Client: The target is an N-acetyltransferase domain-containing protein, and the binder is a 64-residue miniprotein. What makes this site difficult?

Consultant: It mixes chemistries at close quarters. The target offers greasy patches (F24, M29, L37, F145, F175), acids beside them (E28, D31, E34, D146), and loops with exposed backbone around V88 and K96 to G100. A binder has to bury oil, answer negative charge and satisfy backbone polar groups all at once. Structures and outcomes here are all computed; nothing has been measured in a laboratory.

Client: These are the sequences.
Target: MNINLRKEQSTDYQKTEALIEQAFRNEEMSDQQEHLLVQRIRTSNAFIPELSIIAVNQQNNILGQILFSKITVENNEKTTASLALAPVSVHPDYQKQGIGSMLIKEGLEKVKAAGYPSVIVLGHADYYSRFGFKPASLWGIQAPFDVPDGAFMALELTPGALKDASGVVHYSEAFSE
Starting binder: RYEAIAEVSLPNDDNGAPYFAYRGDDGYYFFNPATLRFRRFDTEEDVRAHMEKLREYLEALYNR

The predicted pose of the binder on its target:
């Protein structure tokens, strides 16, 4: 099966939301809000259209998506701009084909090419370390909620980008409602 | 304050998302890492049962 990665266009939005709803259909996993979060991000100042990427097959069916959006890391002295990697969704019937890994790898390449120097993800180290992510605590970067070190990860795409970036991550208001 | 008391994570899923249960001041909470939202439960037993059902679902999904 051939999988193509491309920028999401506004004409894709309904299909992408259907993918996200299907990926998160289980009530124990999901509060049924994942596709609505994406809608809210698209209408927020945190949205970067070039960093909304979908995976499609030859029939132009959407099999996965990844979104990067603007965040800050804040302490009493300074604010450092960064990006959140969230959400990443893969169609439930196409799991274990490396689609999520392809989206992350391509997405990070596009983030770097667009000049964004770092990315932060809520995700476990066993998965994200293979993309070069390390525990955010190495830079004194903390989530706004209590999580184990192995679940809050950061990546420098420009050497030294996070050198003095300690503080607490502030997500877009789109995540609040 | 939230204290993490349980986690469900499956290596090699396509998004690496870790799901947590927390003890808070006024209840117990399930955390959805995709939306950063909390769902409240009255007892520790209830949130742990929720986490066990989630683990079973994810293992079944990953292994089919």
């Amino acid at each position: 099966m051939n999988i193509n990665l491309r920028k999401e266009q506004s004409t894709d939005y309904q299909k992408t939301e259907a993918l996200i709803e299907q990926a998160f259909r289980n009530e124990e996993m999901s509060d049924q809000q994942e596709h609505l979060l994406v809608q809210r991000i698209r209408t927020s100042n945190a949205f970067i259209p070039e960093l909304s990427i979908i995976a499609v097959n030859q029939q132009n069916n959407i099999l996965g998506q990844i979104l990067f959006s603007k965040i800050t890391v804040e302490n009493n002295e300074k604010t450092t701009a960064s990006l959140a990697l969230a959400p990443v969704s893969v169609h439930p019937d196409y799991q274990k084909q490396g689609i999520g890994s392809m989206l992350i790898k391509e997405g990070l390449e596009k983030v770097k090419a667009a000049g964004y120097p770092s990315v932060i993800v809520l995700g476990h180290a066993d998965y994200y370390s293979r993309f070069g992510f390390k525990p955010a605590s190495l830079w004194g970067i903390q989530a706004p909620f209590d999580v184990p070190d192995g679940a809050f990860m950061a990546l420098e795409l420009t050497p030294g980008a996070l050198k003095d970036a300690s503080g607490v991550v502030h997500y877009s208001e789109a995540f609040s409602e | 304050r939230y204290e993490a008391i349980a986690e469900v994570s499956l290596p090699n899923d396509d998004n690496g998302a870790p799901y947590f249960a927390y003890r808070g001041d006024d209840g117990y909470y399930f955390f959805n890492p995709a939306t950063l939202r909390f769902r409240r439960f009255d007892t520790e037993e209830d949130v742990r049962a929720h986490m066990e059902k989630l683990r079973e679902y994810l293992e079944a999904l990953y292994n089919r």
The first variant is F30I/L58F/L61M. Binder F30 packs against the target's M29, L58 only grazes M29, and L61 sits on P92. Is it worth pursuing for binding?

Consultant: No, it is predicted to bind worse, so the start remains the working design. F58 now packs on M29 and M61 reaches P92 and Q95, but I30 holds nothing steadily. Losing the aromatic contact at 30 may outweigh those gains, though the three substitutions aren't separated.

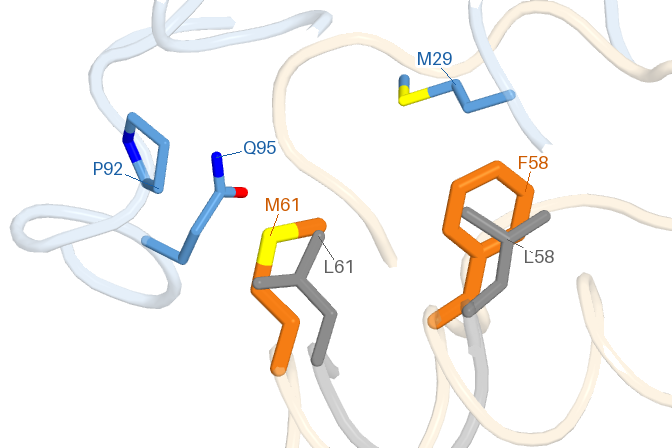
Close-up of L61M and L58F near target residues M29, P92 and Q95, with the old side chain gray, the new one orange and the target blue. In every panel, a dashed line is a polar contact in that particular model; the discussion ignores those that don't recur across predictions.

Client: Thinking about E3R/D13S/A34E for the binder. E3 has no steady contact, D13 brushes the target's Y127, and A34 packs on its F24. Worth it?

Consultant: Probably, yes. A gain in binding is predicted, and this becomes the working design. R3 now skims the target's D146, S13 still brushes Y127, and binder E34 packs on the target's F24 and E34. Swapping an acid for a base near D146 plausibly helps, but no single substitution can take the credit.

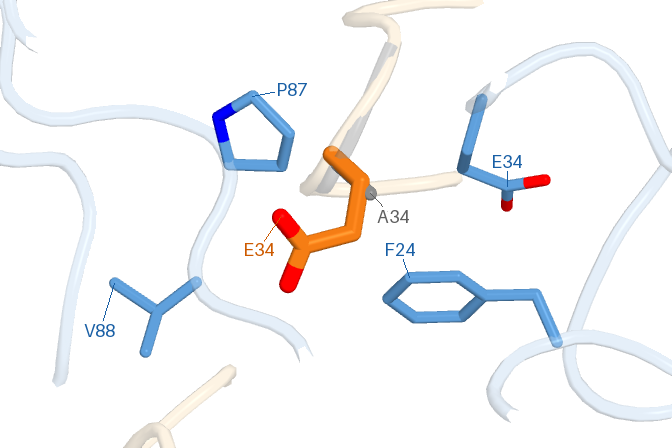
Close-up of A34E near target residues F24, E34, P87 and V88.

Client: Hypothetically, would R37Q/L61I/R64Q make this binder worse or better? R37 packs on Q33 and hydrogen-bonds to the backbone of E177. L61 packs on P92 and Q95. R64 has a salt bridge with D93 and hydrogen bonds to P92 and K96.

Consultant: Neither, by prediction; the working design stays. Q37 hydrogen-bonds to the backbone of F175 instead, I61 merely skims Q95 and K96, and Q64 holds nothing steady. The lost contacts suggest a penalty that the prediction doesn't show, so they don't explain the result.

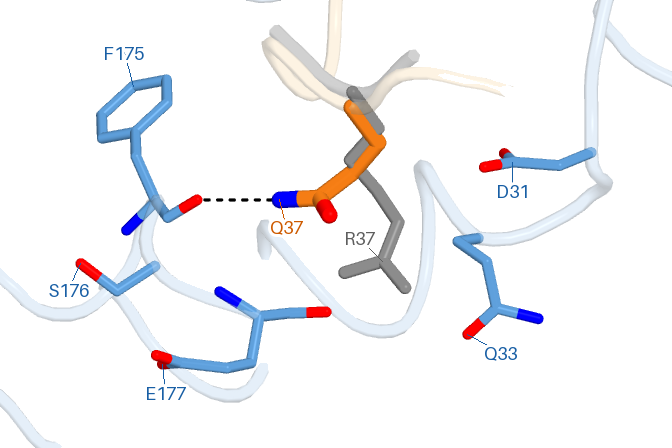
Close-up of R37Q near target residues D31, Q33, F175, S176 and E177.

Client: What is your best estimate for S13K/T35Y/L36F: does it strengthen, weaken or preserve binding? S13 brushes Y127, T35 packs on Q33 and E34, and L36 packs on F145, Y171 and F175.

Consultant: Preserves it, by this computed estimate, so nothing is carried forward. K13 still brushes Y127 and F36 keeps all three of its partners. Y35 packs on I20, E34 and P87 and hydrogen-bonds to S89. Meanwhile P18 and F20 lose A151, which may offset what the larger Y35 gains.

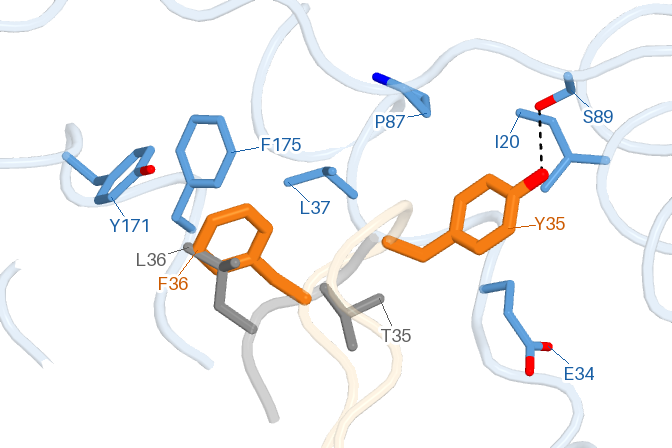
Close-up of T35Y and L36F near target residues I20, E34, L37, P87, S89, Y171 and F175.

Client: Is the R1M/L10P variant worth pursuing for binding? R1 has no steady contact, and L10 only grazes the target's H124.

Consultant: Yes, it is predicted to bind better, and it becomes the working design. M1 still touches nothing steadily, while the backbone of P10 hydrogen-bonds to H124. R39 loses its hydrogen bond to the backbone of E27. Proline's rigidity may help to set the loop, but that is only an inference.

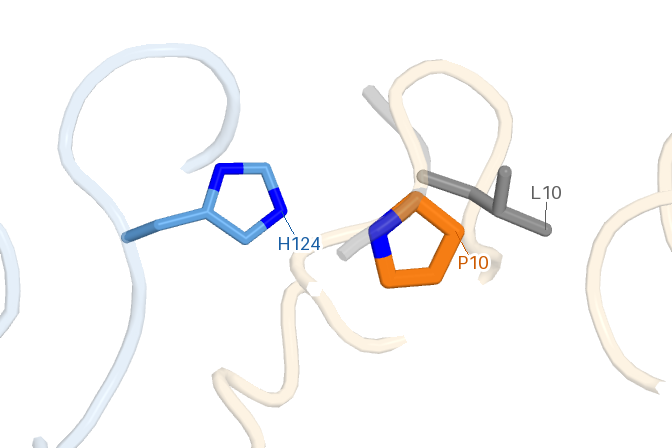
Close-up of L10P near target residue H124.

Client: Thinking about E7M/N15T/P18V/F31L. E7 touches nothing steadily. N15 packs on V88, with hydrogen bonds to V88's backbone and, through its own backbone, to Y128. P18 packs on L122, G123 and A151, and F31 on L122 and F145. Worth it?

Consultant: Probably, yes. Binding is predicted to improve, and the variant is carried forward. T15 keeps V88 and the backbone bond to Y128, V18 keeps G123, and L31 keeps F145; M7 remains without a contact. Elsewhere, S9 gains a hydrogen bond to H124 and D14 one to the backbone of G100. Those new polar contacts may be what pays, but the four substitutions came together.

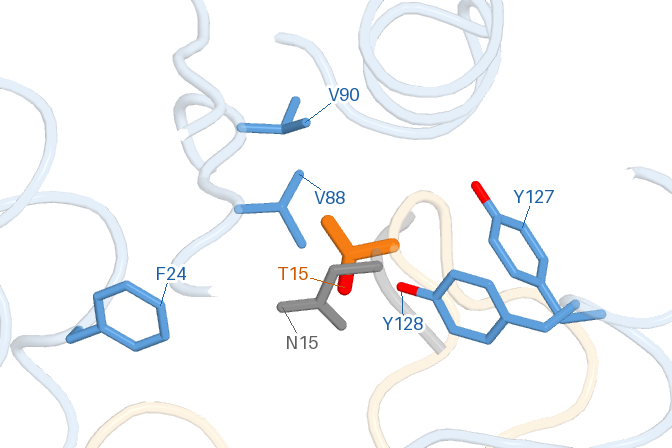
Close-up of N15T near target residues F24, V88, V90, Y127 and Y128.

Client: Hypothetically, would S9G/T15D/T35H make it worse or better? S9 hydrogen-bonds to H124. T15 packs on V88 and bonds to Y128 through its backbone. T35 packs on Q33, E34 and L37.

Consultant: Far worse, by prediction, so the working design stands. G9 holds nothing steady, D15 only brushes Y127, and H35 keeps E34, adding a hydrogen bond to its backbone, but loses Q33 and L37. A charged aspartate is probably a poor partner for greasy V88, although its share of the loss is unknown.

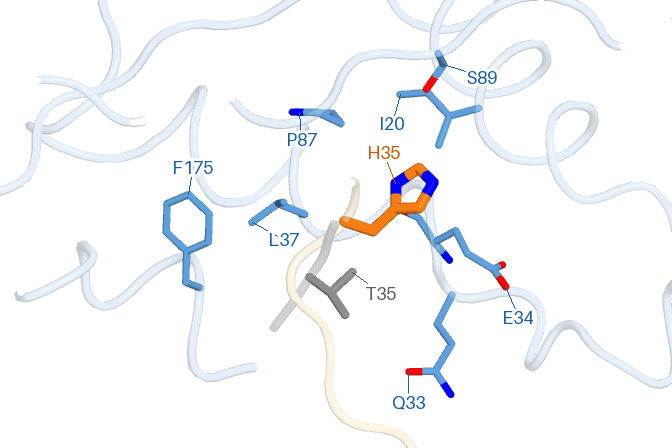
Close-up of T35H near target residues I20, Q33, E34, L37, P87, S89 and F175.

Client: Does S9G/N32G/E34K strengthen, weaken or preserve binding? S9 bonds to H124, and N32 hydrogen-bonds to the target's D31 and E34. Binder E34 packs on F24, E34 and P87 and bonds to the backbone of V88.

Consultant: Weakens it heavily, by this computed estimate; it isn't carried forward. G9 still reaches H124 through its backbone, but G32 touches nothing steadily. K34 keeps its packing and loses the bond to V88. Glycine has no side chain to replace N32's polar contacts, which probably contributes.

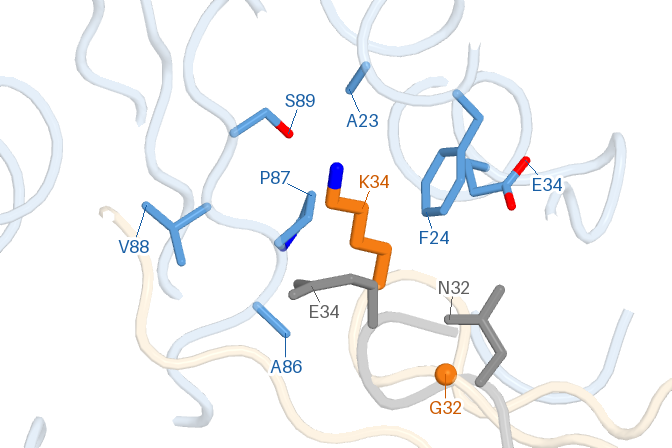
Close-up of E34K and N32G near target residues A23, F24, E34, A86, P87, V88 and S89.

Client: Is F30H/Y57F/L61Q worth pursuing for binding? F30 packs on M29, Y57 on N26, and L61 on P92 and Q95.

Consultant: No, it is predicted to bind far worse, and the working design is unchanged. H30 only skims E28 and M29, F57 still packs on N26, and Q61 just grazes P92. The more polar side chains at 30 and 61 probably suit those greasy neighbors less well.

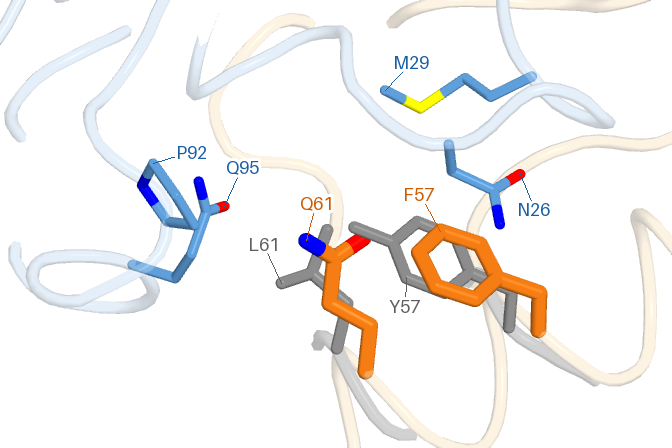
Close-up of L61Q and Y57F near target residues N26, M29, P92 and Q95.

Client: Thinking about D14S/T35V/R64S. D14 packs on G98, hydrogen-bonds to the backbone of I99 and G100, and bonds to Y127 through its own backbone. T35 packs on Q33, E34 and L37. R64 has its salt bridge with D93 and bonds to P92 and K96. Worth it?

Consultant: Probably not; binding is predicted to fall a long way, so the variant is dropped. S14 bonds to Q95 and keeps Y127, but loses I99 and G100. V35 keeps E34 and L37, while S64 keeps only K96. Losing D14's hold on the glycine-rich loop is a plausible cause, not an isolated one.

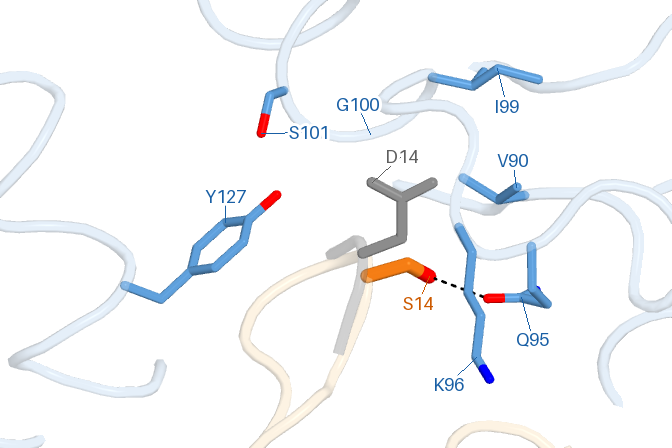
Close-up of D14S near target residues V90, Q95, K96, I99, G100, S101 and Y127.

Client: Hypothetically, would D14V/F20N/F30Y/L61M be worse or better? D14's contacts are as before. F20 packs on V147, P148 and A151, F30 on M29, and L61 on P92 and Q95.

Consultant: Worse, by prediction; the working design stays. V14 packs on V90 and Q95 and keeps Y127, but no longer bonds to I99 or G100. N20 only grazes V147 and P148, and M61 holds nothing steady. Y30 keeps M29 and bonds to its backbone. Polar N20 is probably a poor fit for that greasy patch.

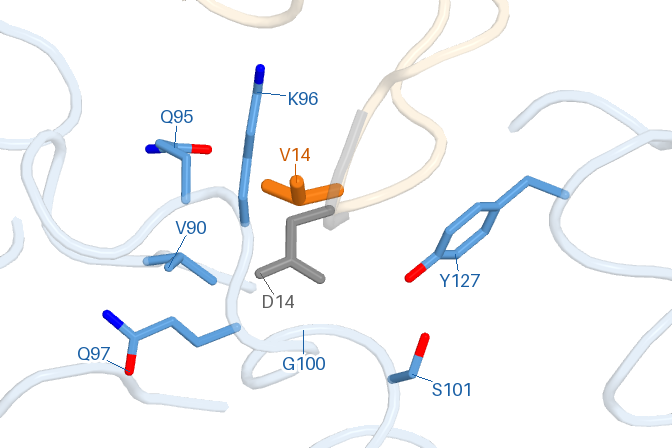
Close-up of D14V near target residues V90, Q95, K96, Q97, G100, S101 and Y127.

Client: What is your best estimate for Y19L/L36F? Y19 packs on M29, and L36 on F145, Y171 and F175.

Consultant: Weakens binding, by this computed estimate, so it is not adopted. L19 shifts to F24, and F36 packs on L37, F145 and F175 without Y171. N32 also loses its bond to the target's E34. L36F came through without a predicted loss in other company, so the Y19 change is a suspect, though unproven.

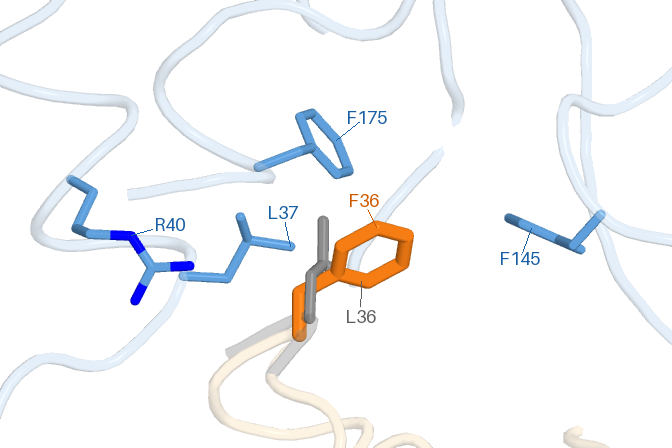
Close-up of L36F near target residues L37, R40, F145 and F175, with the old binder laid onto the new pose.

Client: Is Y2A/N32D worth pursuing for binding? Y2 grazes D146, and N32 hydrogen-bonds to D31 and E34.

Consultant: No, it is predicted to bind worse, and the working design holds. A2 still grazes D146, but D32 now sits close to two target acids, D31 and E34. Repulsion between like charges is the likely reason.

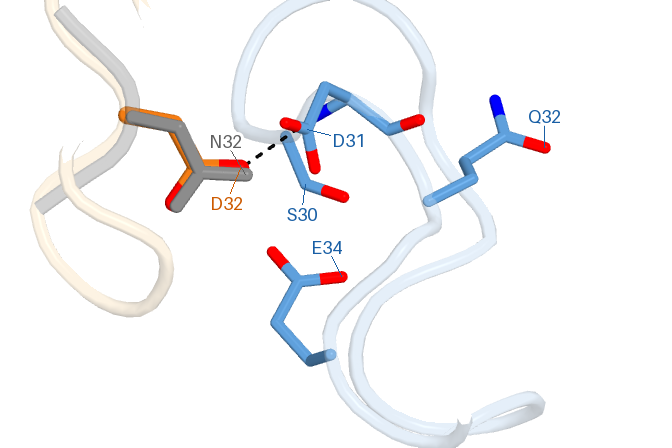
Close-up of N32D near target residues S30, D31, Q32 and E34.

Client: Thinking about S13W/L31K/R37G. S13 brushes Y127 and L31 packs on F145. R37 bonds to the backbone of E177 but lies near R40, a like charge. Worth it?

Consultant: Probably not; binding is predicted to fall, so it goes no further. W13 still only brushes Y127, K31 still packs on F145, and G37 touches nothing steadily. A charged lysine against aromatic F145 may cost something, but the substitutions can't be told apart.

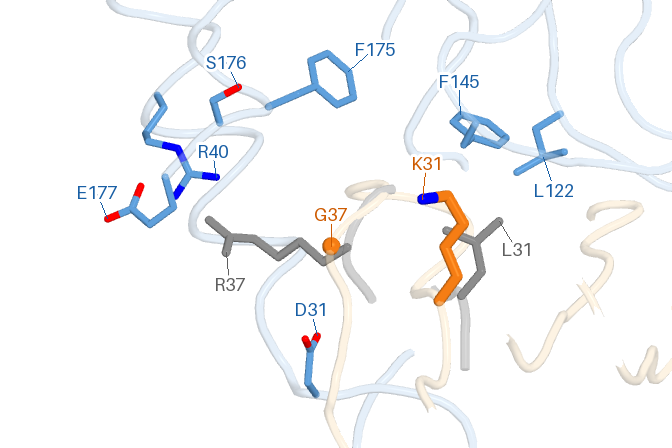
Close-up of R37G and L31K near target residues D31, R40, L122, F145, F175, S176 and E177.

Client: Hypothetically, would F30K/H50R be worse or better? F30 packs on M29; H50 packs on E28 and hydrogen-bonds to its backbone.

Consultant: Far worse, by prediction, and the working design remains. The variant has no reliable predicted placement on the target, so there are no new contacts to read. Replacing greasy F30 with a charge beside M29 is a plausible culprit, but H50R changed too.

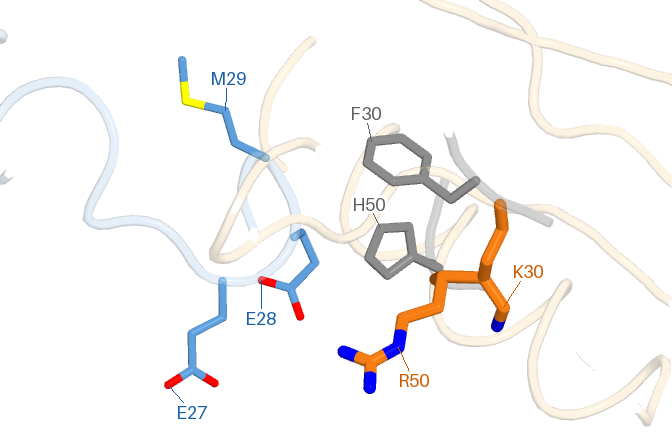
Close-up of H50R and F30K near target residues E27, E28 and M29, with the variant laid onto the earlier design's pose.

Client: Does Y2K/L58Y strengthen, weaken or preserve binding? Y2 grazes D146 and L58 grazes M29.

Consultant: Preserves it, by this computed estimate, so the working design is kept. K2 still grazes D146, and Y58 grazes F24 instead. Neither side chain gains a firm contact, which fits a flat result.

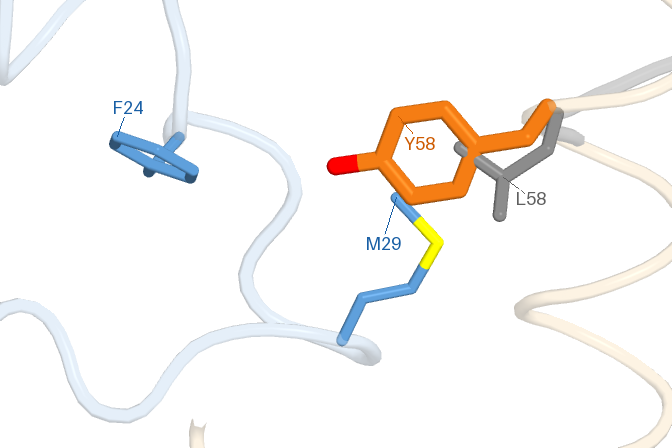
Close-up of L58Y near target residues F24 and M29.

Client: Is V18N/N32K/K53W worth pursuing for binding? V18 packs on G123, N32 bonds to D31 and E34, and K53 packs on E28.

Consultant: No, it is predicted to bind far worse, and it is set aside. Yet N18 packs on G123 and H124, K32 forms a salt bridge with E34, and W53 spreads over N26, E28 and M29. S9 loses its bond to H124, but the contacts as a whole don't explain so large a drop.

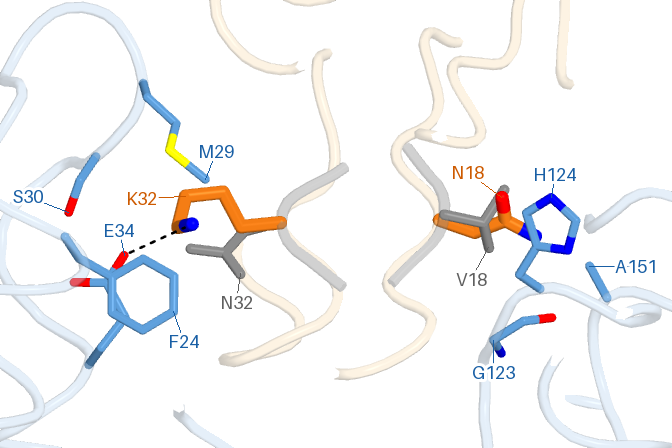
Close-up of N32K and V18N near target residues F24, M29, S30, E34, G123, H124 and A151.

Client: Thinking about Y2K/Y22M/H50R. Y2 grazes D146, Y22 packs on D146 and bonds to its backbone, and H50 packs on E28 and bonds to its backbone. Worth it?

Consultant: Probably, yes. A gain in binding is predicted, and this becomes the working design. K2 pairs backbone to backbone with D146, and M22 moves to V147. R50 forms a salt bridge with E28 and bonds to the backbone of E27 and E28. R3 also gains a salt bridge with D146. Positive charge facing those acids is the likely benefit, shared among changes that weren't separated.

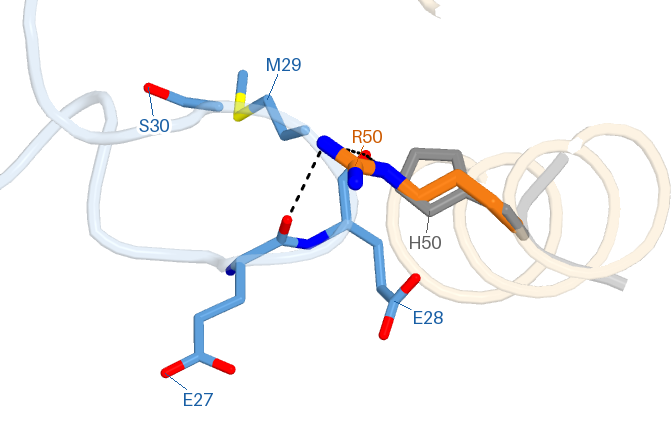
Close-up of H50R near target residues E27, E28, M29 and S30.

Client: So which design finishes best?

Consultant: That one, predicted to bind far better than the start, with a confidently modelled interface.
Final binder: MKRAIAMVSPPNSDTGAVYFAMRGDDGYYFLNPETLRFRRFDTEEDVRARMEKLREYLEALYNR

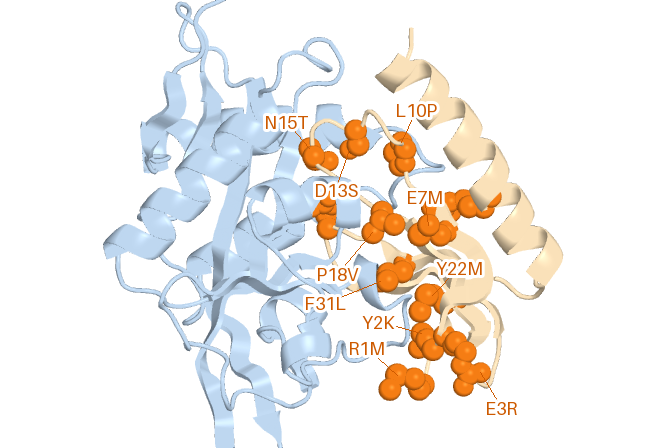
The whole final complex, with the target pale blue, the binder pale orange and the side chains that differ from the start shown as orange spheres.

Client: What does this target want from a binder?

Consultant: The predictions favor greasy side chains over greasy patches: F30 on M29, F20 on V147, P148 and A151, L36 on F145, Y171 and F175, and L61 on P92 and Q95. All four replacements at 30 sit in losing variants, so phenylalanine looks the safest choice there. L36F is tolerated once, and L61I comes through without a predicted loss.

Near the target's acids, they favor positive charge at R3 and R50, facing D146 and E28. At 32, keep the neutral, polar asparagine: glycine, aspartate and lysine all appear in losing variants, so positive charge isn't a cure everywhere. At the loops, keep D14 for the backbone of G100, T15 for V88 and Y128, S9 for H124, and E34 for the backbone of V88.

Avoid acids beside D31 and E34, polar groups on the greasy patches, and glycine where a side chain is making contact. Most substitutions were tried in groups, so these are leanings to test one at a time, not settled rules.